# Mutating a nanobody against an HdeA/HdeB family protein

The target is a bacterial protein of the HdeA/HdeB family, known for its acid-stress chaperones. The site is largely helical, with loop residues alongside, and mixes charged and hydrophobic side chains.

Target sequence: MKSKILTGLLLAAISLPAYTATVRMMGAGNVTCKEWTQLRTSMEYFSVGNWVLGFLSSTAWNTGKDILSAKKADTLFGAVDEFCSKETDQSIADAAVELADQLLDKASTQ

Starting nanobody: QVQLQESGGGLVQAGGSLRLSCKASGITLSDYLTTWYRQAPGKERELVALIYSDGITLTVDSVKGRFTISRDNVQNTVYLEMNNLKPEDTAVYYCNAEDLDERTQYWGQGTQVTVSS

Structure prediction before any mutation:
Amino acid sequence: MKSKILTGLLLAAISLPAYTATVRMMGAGNVTCKEWTQLRTSMEYFSVGNWVLGFLSSTAWNTGKDILSAKKADTLFGAVDEFCSKETDQSIADAAVELADQLLDKASTQ
Amino acid sequence: QVQLQESGGGLVQAGGSLRLSCKASGITLSDYLTTWYRQAPGKERELVALIYSDGITLTVDSVKGRFTISRDNVQNTVYLEMNNLKPEDTAVYYCNAEDLDERTQYWGQGTQVTVSS
């Protein structure tokens, strides 16, 4: 196929996505809030928490907003604790998304 | 040099109380996530309670209502108040201080708690 034909397919690909798509999350982001609470008795809790830190770091990098500049990393684990206490069937990725939205909203009002 | 020194362990009757202390030197505990872990013979080490750098605490369900974690910033010490002790609380208790931003952590050497029936 010639590159000019692929230019047309590119427009079709743009129409695919952004709308209602639920993006795929990988790894520890798929841990449920119920599991998060159970991991408190093991060292795996730290690994799952680091997934959230990576998600938020990527959010800052991608948006160019330094939403983490005044944060201690451990307090973000506390924010996940609070989310998961209310949303036990949700995932760690859902907690990370909610926290990212809150941090971005605070950056917008500054 | 950084040191965490646990104290306050010992032998106690079921229903009794102990207060464990974790005194830090070389670091300021209010900048750290401080956690009490315990390990019984033949078992994996498990988290008991933690206090975040901002002072918010969390205690696991098995000890909730009986154990309380706290921090004294003047004494640079984290405490574990243990009430209504049960034989299943028998373990070596370890203090851990972790800086998640710097990816550093320190462990104490542990203090034995033995609860007799």

All structures and binding outcomes here come from computation, not measurement. Numbering runs sequentially along each chain, without an antibody scheme. Each step mutates the baseline, the best nanobody so far, and is compared with it.

## Step 1: Y32H/L58Y

Q: Y32 in CDR1 grazes target D74, and L58 in CDR2 rests on target D81. How do histidine and tyrosine fare?

A: The variant ranks far lower. It has no reliable pose, so contacts cannot explain why.

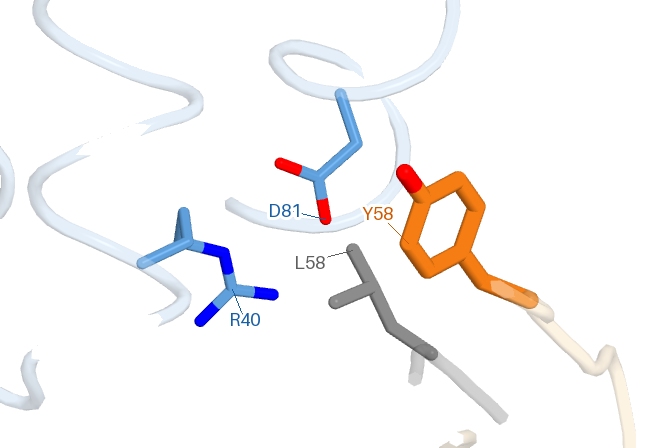
L58Y near target R40 and D81, with the old side chain gray, the new one orange and target residues blue. Dashes in these pictures mark polar contacts in a single prediction; the text follows the consensus of the predictions, so the two can differ.

## Step 2: L58Y/R103Q

Q: What if L58, against target D81, becomes tyrosine while CDR3's R103, which has no steady partner, loses its charge?

A: The pair falls far behind in the prediction, with its placement uncertain and the cause unclear.

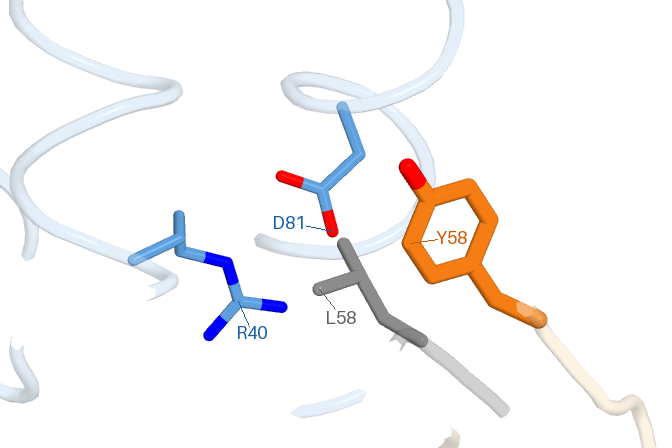
L58Y with target R40 and D81.

## Step 3: L33P/I56F

Q: L33 in CDR1 leans on target D74, while I56 in CDR2 makes no lasting contact. What do proline and phenylalanine bring?

A: A much worse rank and no dependable pose. Either mutation could be responsible.

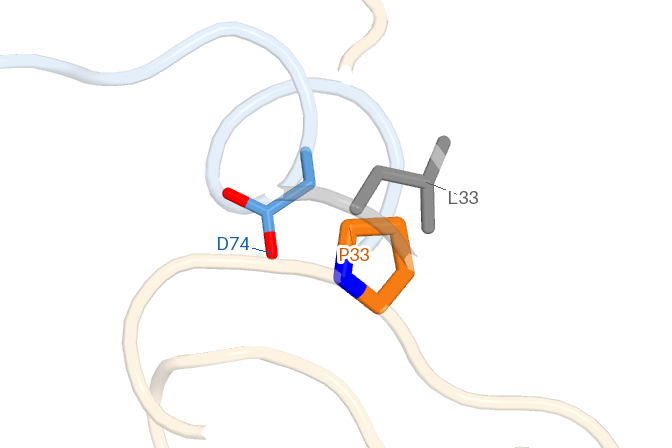
L33P beside target D74.

## Step 4: Y52F/D101N

Q: CDR2's Y52 hydrogen-bonds to target R40 and D81, and CDR3's D101 forms a salt bridge with target K72. Are the hydroxyl and charge dispensable?

A: Removing both is predicted to be very harmful. No clear pose emerges, plausibly because those polar links help position the loops.

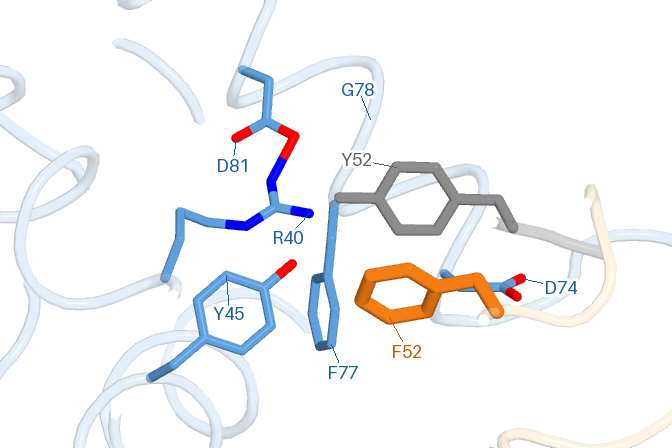
Y52F among target R40, F77 and D81.

## Step 5: L58Y/E98S

Q: L58 touches target D81, and E98 in CDR3 lies against target F46. What follows enlarging one and shrinking the other?

A: The modelled interaction gets much weaker, leaving no trustworthy contacts to interpret.

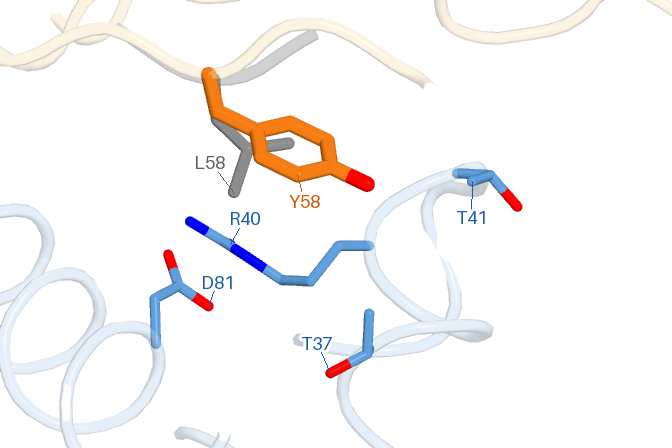
L58Y near target R40, T41 and D81.

## Step 6: L33R/S53Y

Q: L33 rests on target D74, which CDR2's S53 hydrogen-bonds through both backbone and side chain. Is there room for larger residues?

A: This design ranks far worse and finds no settled position. Crowding around D74 is a possible cause.

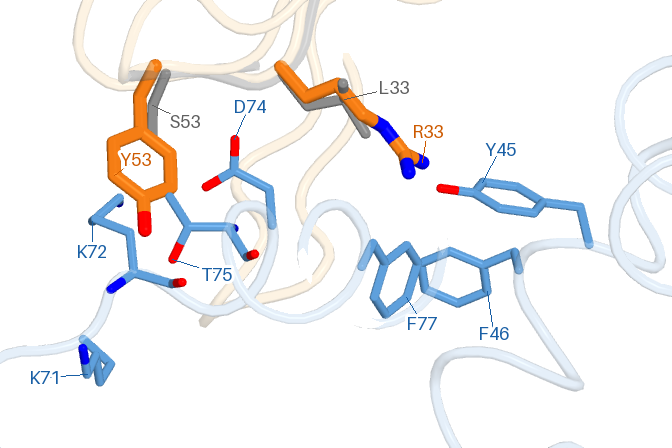
S53Y/L33R laid onto the earlier pose, near target K72, D74 and T75.

## Step 7: L33P/L58Y/L100D

Q: L33 meets target D74, L58 meets target D81, and CDR3's L100 nestles among target F46, A73, D74 and F77. What happens when all three change?

A: They come out far behind in the prediction. Without a credible pose, their effects cannot be separated.

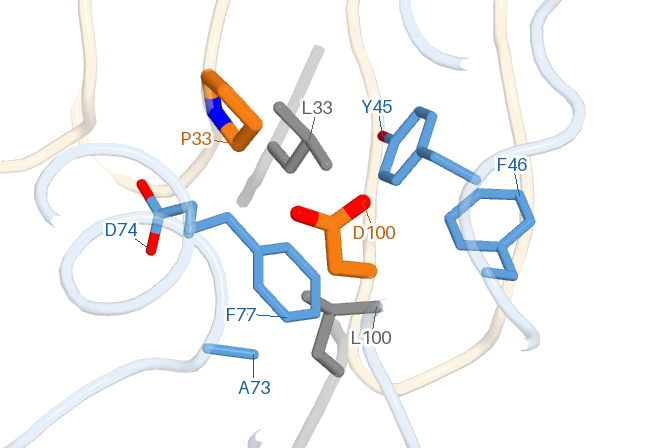
L100D/L33P with target F46, D74 and F77.

## Step 8: Y32R/Y52W/L58V

Q: Y32 skims target D74, while Y52 and L58 both contact target D81. How do arginine, tryptophan and valine compare?

A: They rank much lower, with no convincing placement. Tryptophan may be too bulky to reproduce Y52's hydrogen bonds.

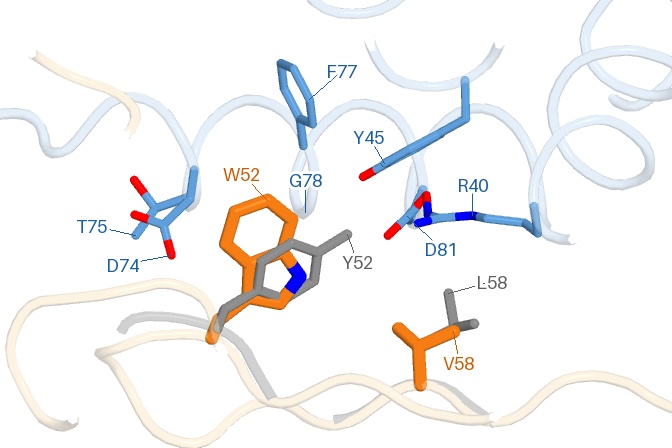
Y52W/L58V overlaid on the earlier pose, near target R40, F77 and D81.

## Step 9: E98S/D101N

Q: E98 lies on target F46, and D101 pairs with target K72. What does neutralizing both do?

A: The modelled interaction gets far weaker and the pose becomes uncertain. As in step 4, losing the attraction to K72 may contribute.

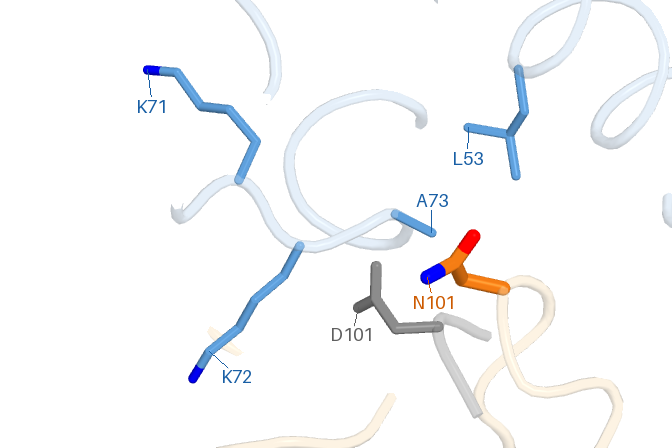
D101N beside target K72 and A73.

## Step 10: Y32K/S53R

Q: Y32 brushes target D74, and S53 hydrogen-bonds to it. Do positive charges suit this acidic neighbor?

A: The pair is predicted to be strongly harmful, yielding no firm pose. Fit may matter more than opposite charge here. The starting design remains the baseline.

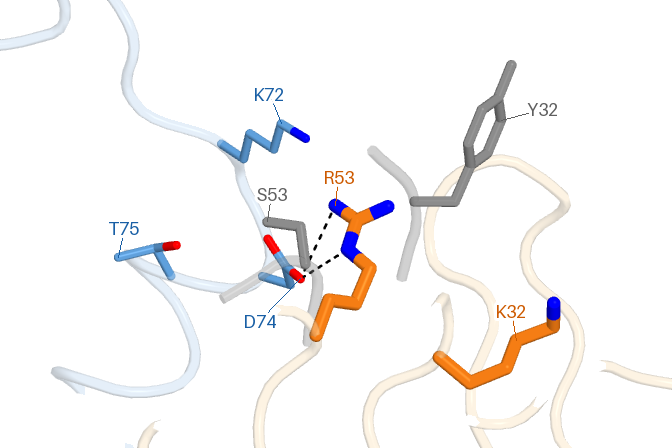
S53R/Y32K near target K72, D74 and T75.

## Step 11: Y32H/E98S/L100D

Q: Y32 grazes target D74, E98 touches target F46, and L100 sits against target F46 and F77. What comes of this more polar combination?

A: It ranks higher and becomes the baseline. S98 and D100 both hydrogen-bond to target Y45, with D100 keeping leucine's packing partners, while H32 still only grazes D74. Nanobody Y37 gains a hydrogen bond to target R40's backbone, and R103 reaches target F46, though Y52 loses its bond to R40.

Engaging Y45, whose hydroxyl suits short polar partners, may explain the gain. Each mutation has also appeared in a losing design, so none earns credit alone.

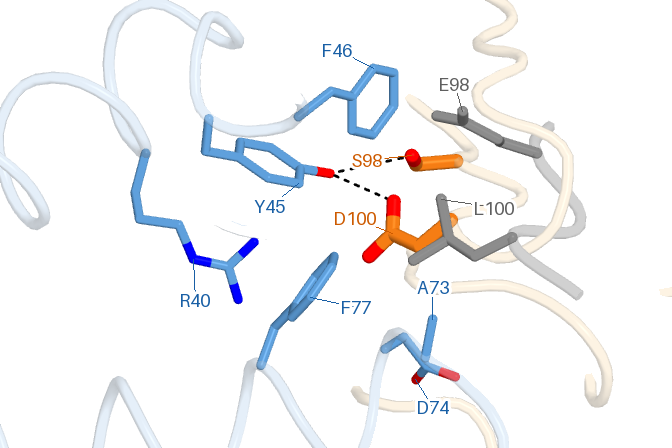
L100D/E98S with target Y45, F46 and F77.

## Step 12: L33R/Y52W/N96S

Q: L33 touches target D74, Y52 hydrogen-bonds to target D81, and CDR3's N96 skims target M43. How does replacing them go?

A: The result ranks far worse, without a reliable pose. L33R and Y52W again add bulk that may not fit.

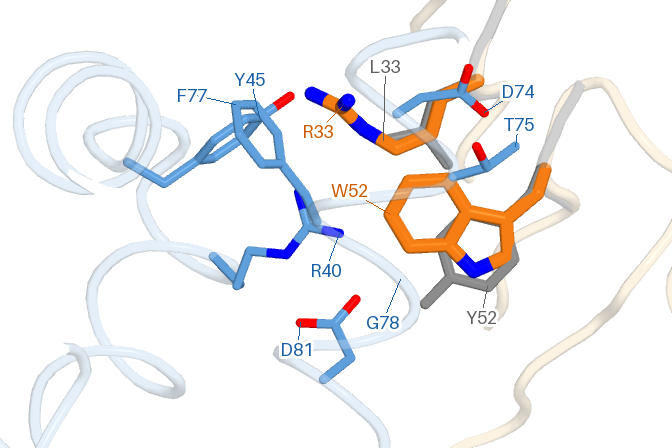
Y52W/L33R superimposed on the earlier pose, near target R40, D74 and D81.

## Step 13: L58Y/R103Q

Q: L58 now only brushes target D81, and R103 lies on target F46. How does step 2's pair fare here?

A: It comes out ahead in the prediction and is carried forward. Q103 keeps F46 and hydrogen-bonds to target N50, a natural amide pairing, while Y58 has no steady contact. Step 11 may have brought position 103 within useful reach, which would explain the reversal.

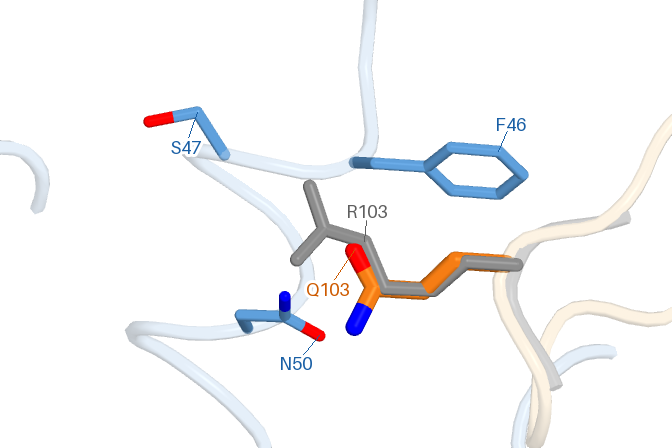
R103Q with target F46, S47 and N50.

## Step 14: L33N/N96L/T104F

Q: L33 rests on target D74, while N96 and CDR3's T104 lightly touch target M43 and F46, respectively. What does exchanging polar and hydrophobic character achieve?

A: The modelled interaction gets much weaker. The placement is too doubtful to suggest a cause.

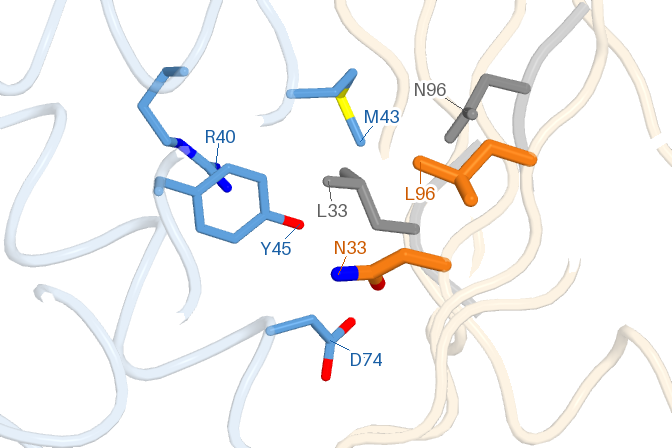
L33N/N96L near target M43, Y45 and D74.

## Step 15: L33P/D54S

Q: L33 contacts target D74, and CDR2's D54 leans on target T75. What do proline and serine do?

A: The pair is predicted to be helpful and joins the baseline. The pose shifts: P33 touches target M43 as well as D74, and S54 has no steady partner. Nanobody L50, L47 and D31 gain packing on target M43, S42 and K72, respectively, while Y37 leaves M43 and Y52 loses its bond to target D81.

Hydrophobic packing around M43 may help, as may shedding a charge near acidic D74. L33P lost in steps 3 and 7, so any benefit seems to depend on context.

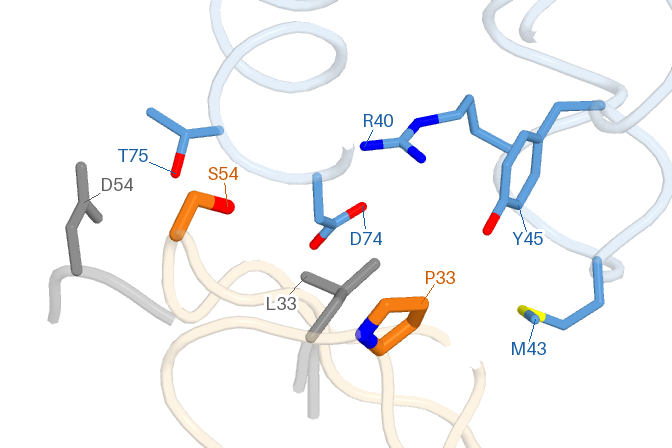
L33P/D54S with target M43, D74 and T75.

## Step 16: D101E/Q103L

Q: D101 touches target K72 and hydrogen-bonds to target A73's backbone, while Q103 engages target F46 and N50. How do a longer acid and a leucine perform?

A: They rank far lower. E101 retains those contacts, but L103 leaves F46 and only grazes N50, and nanobody Y58 loses a contact it had acquired with target R40. Leucine's inability to hydrogen-bond with N50 is a likely contributor.

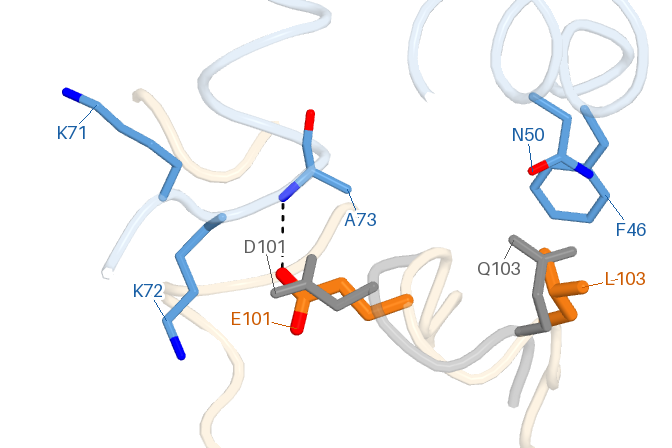
D101E/Q103L with target F46, N50, K72 and A73.

## Step 17: S53K/Y58S/D101Q

Q: S53 hydrogen-bonds to target D74, Y58 lies across target R40 and T41, and D101 contacts target K72 and A73. Can these positions change together?

A: The variant falls far behind in the prediction, with no clear pose. Lysine may crowd position 53, as suspected for tyrosine and arginine.

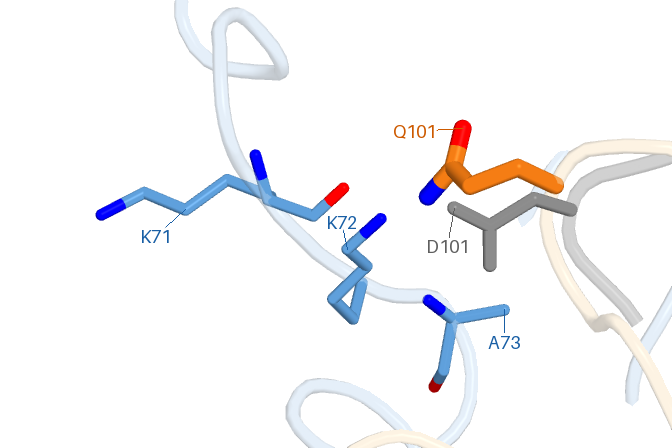
D101Q placed on the earlier pose, beside target K71, K72 and A73.

## Step 18: L50E/D100G

Q: CDR2's L50 packs against target M43. D100 hydrogen-bonds to target Y45 but sits near the like charge of target D74. What do glutamate and glycine offer?

A: A much worse rank and an unresolved pose. Charge beside M43 and the lost Y45 bond may outweigh any relief from repulsion.

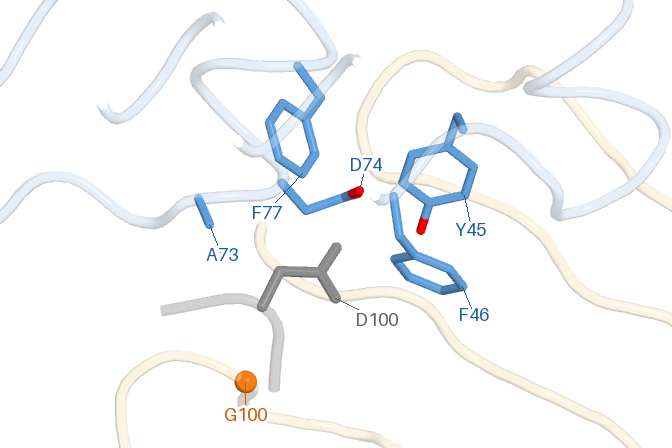
D100G among target Y45, D74 and F77.

## What this target wants

The best design is step 15's, carrying Y32H/L33P/D54S/L58Y/E98S/L100D/R103Q. It ranks far higher than the start, with a confident predicted interface.

Final nanobody: QVQLQESGGGLVQAGGSLRLSCKASGITLSDHPTTWYRQAPGKERELVALIYSSGITYTVDSVKGRFTISRDNVQNTVYLEMNNLKPEDTAVYYCNASDDDEQTQYWGQGTQVTVSS

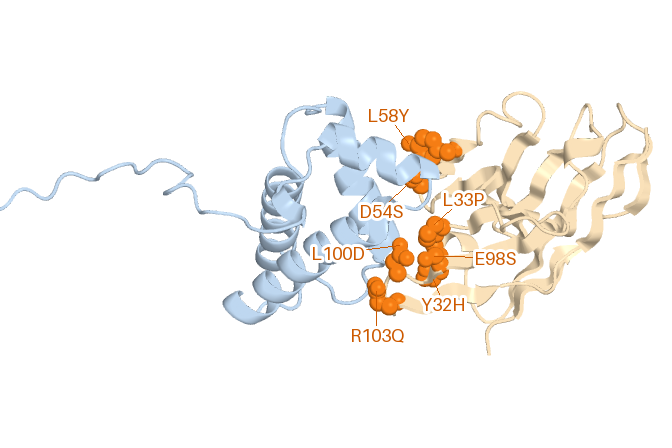
The final complex, with the target pale blue, the nanobody pale orange and mutated side chains as orange spheres.

In CDR3, the predictions favor polar side chains that also pack: D100 against target Y45 and F77, D101 at target K72 and A73, and Q103 at target F46 and N50.

Elsewhere, they favor small S53 hydrogen-bonding to target D74, hydrophobic P33 and L50 against target M43, and tyrosines near target R40, with Y52 bonding to its backbone and Y58 packing alongside. Nanobody D31 and L47 add contacts with target K72 and S42.

They disfavor designs that enlarge position 53, put arginine at 33, replace Y52 or D101, or strip the hydrogen-bonding groups from D100 or Q103. No mutation is tested alone, so these preferences are inferences, and a pair that loses on one baseline can win on another.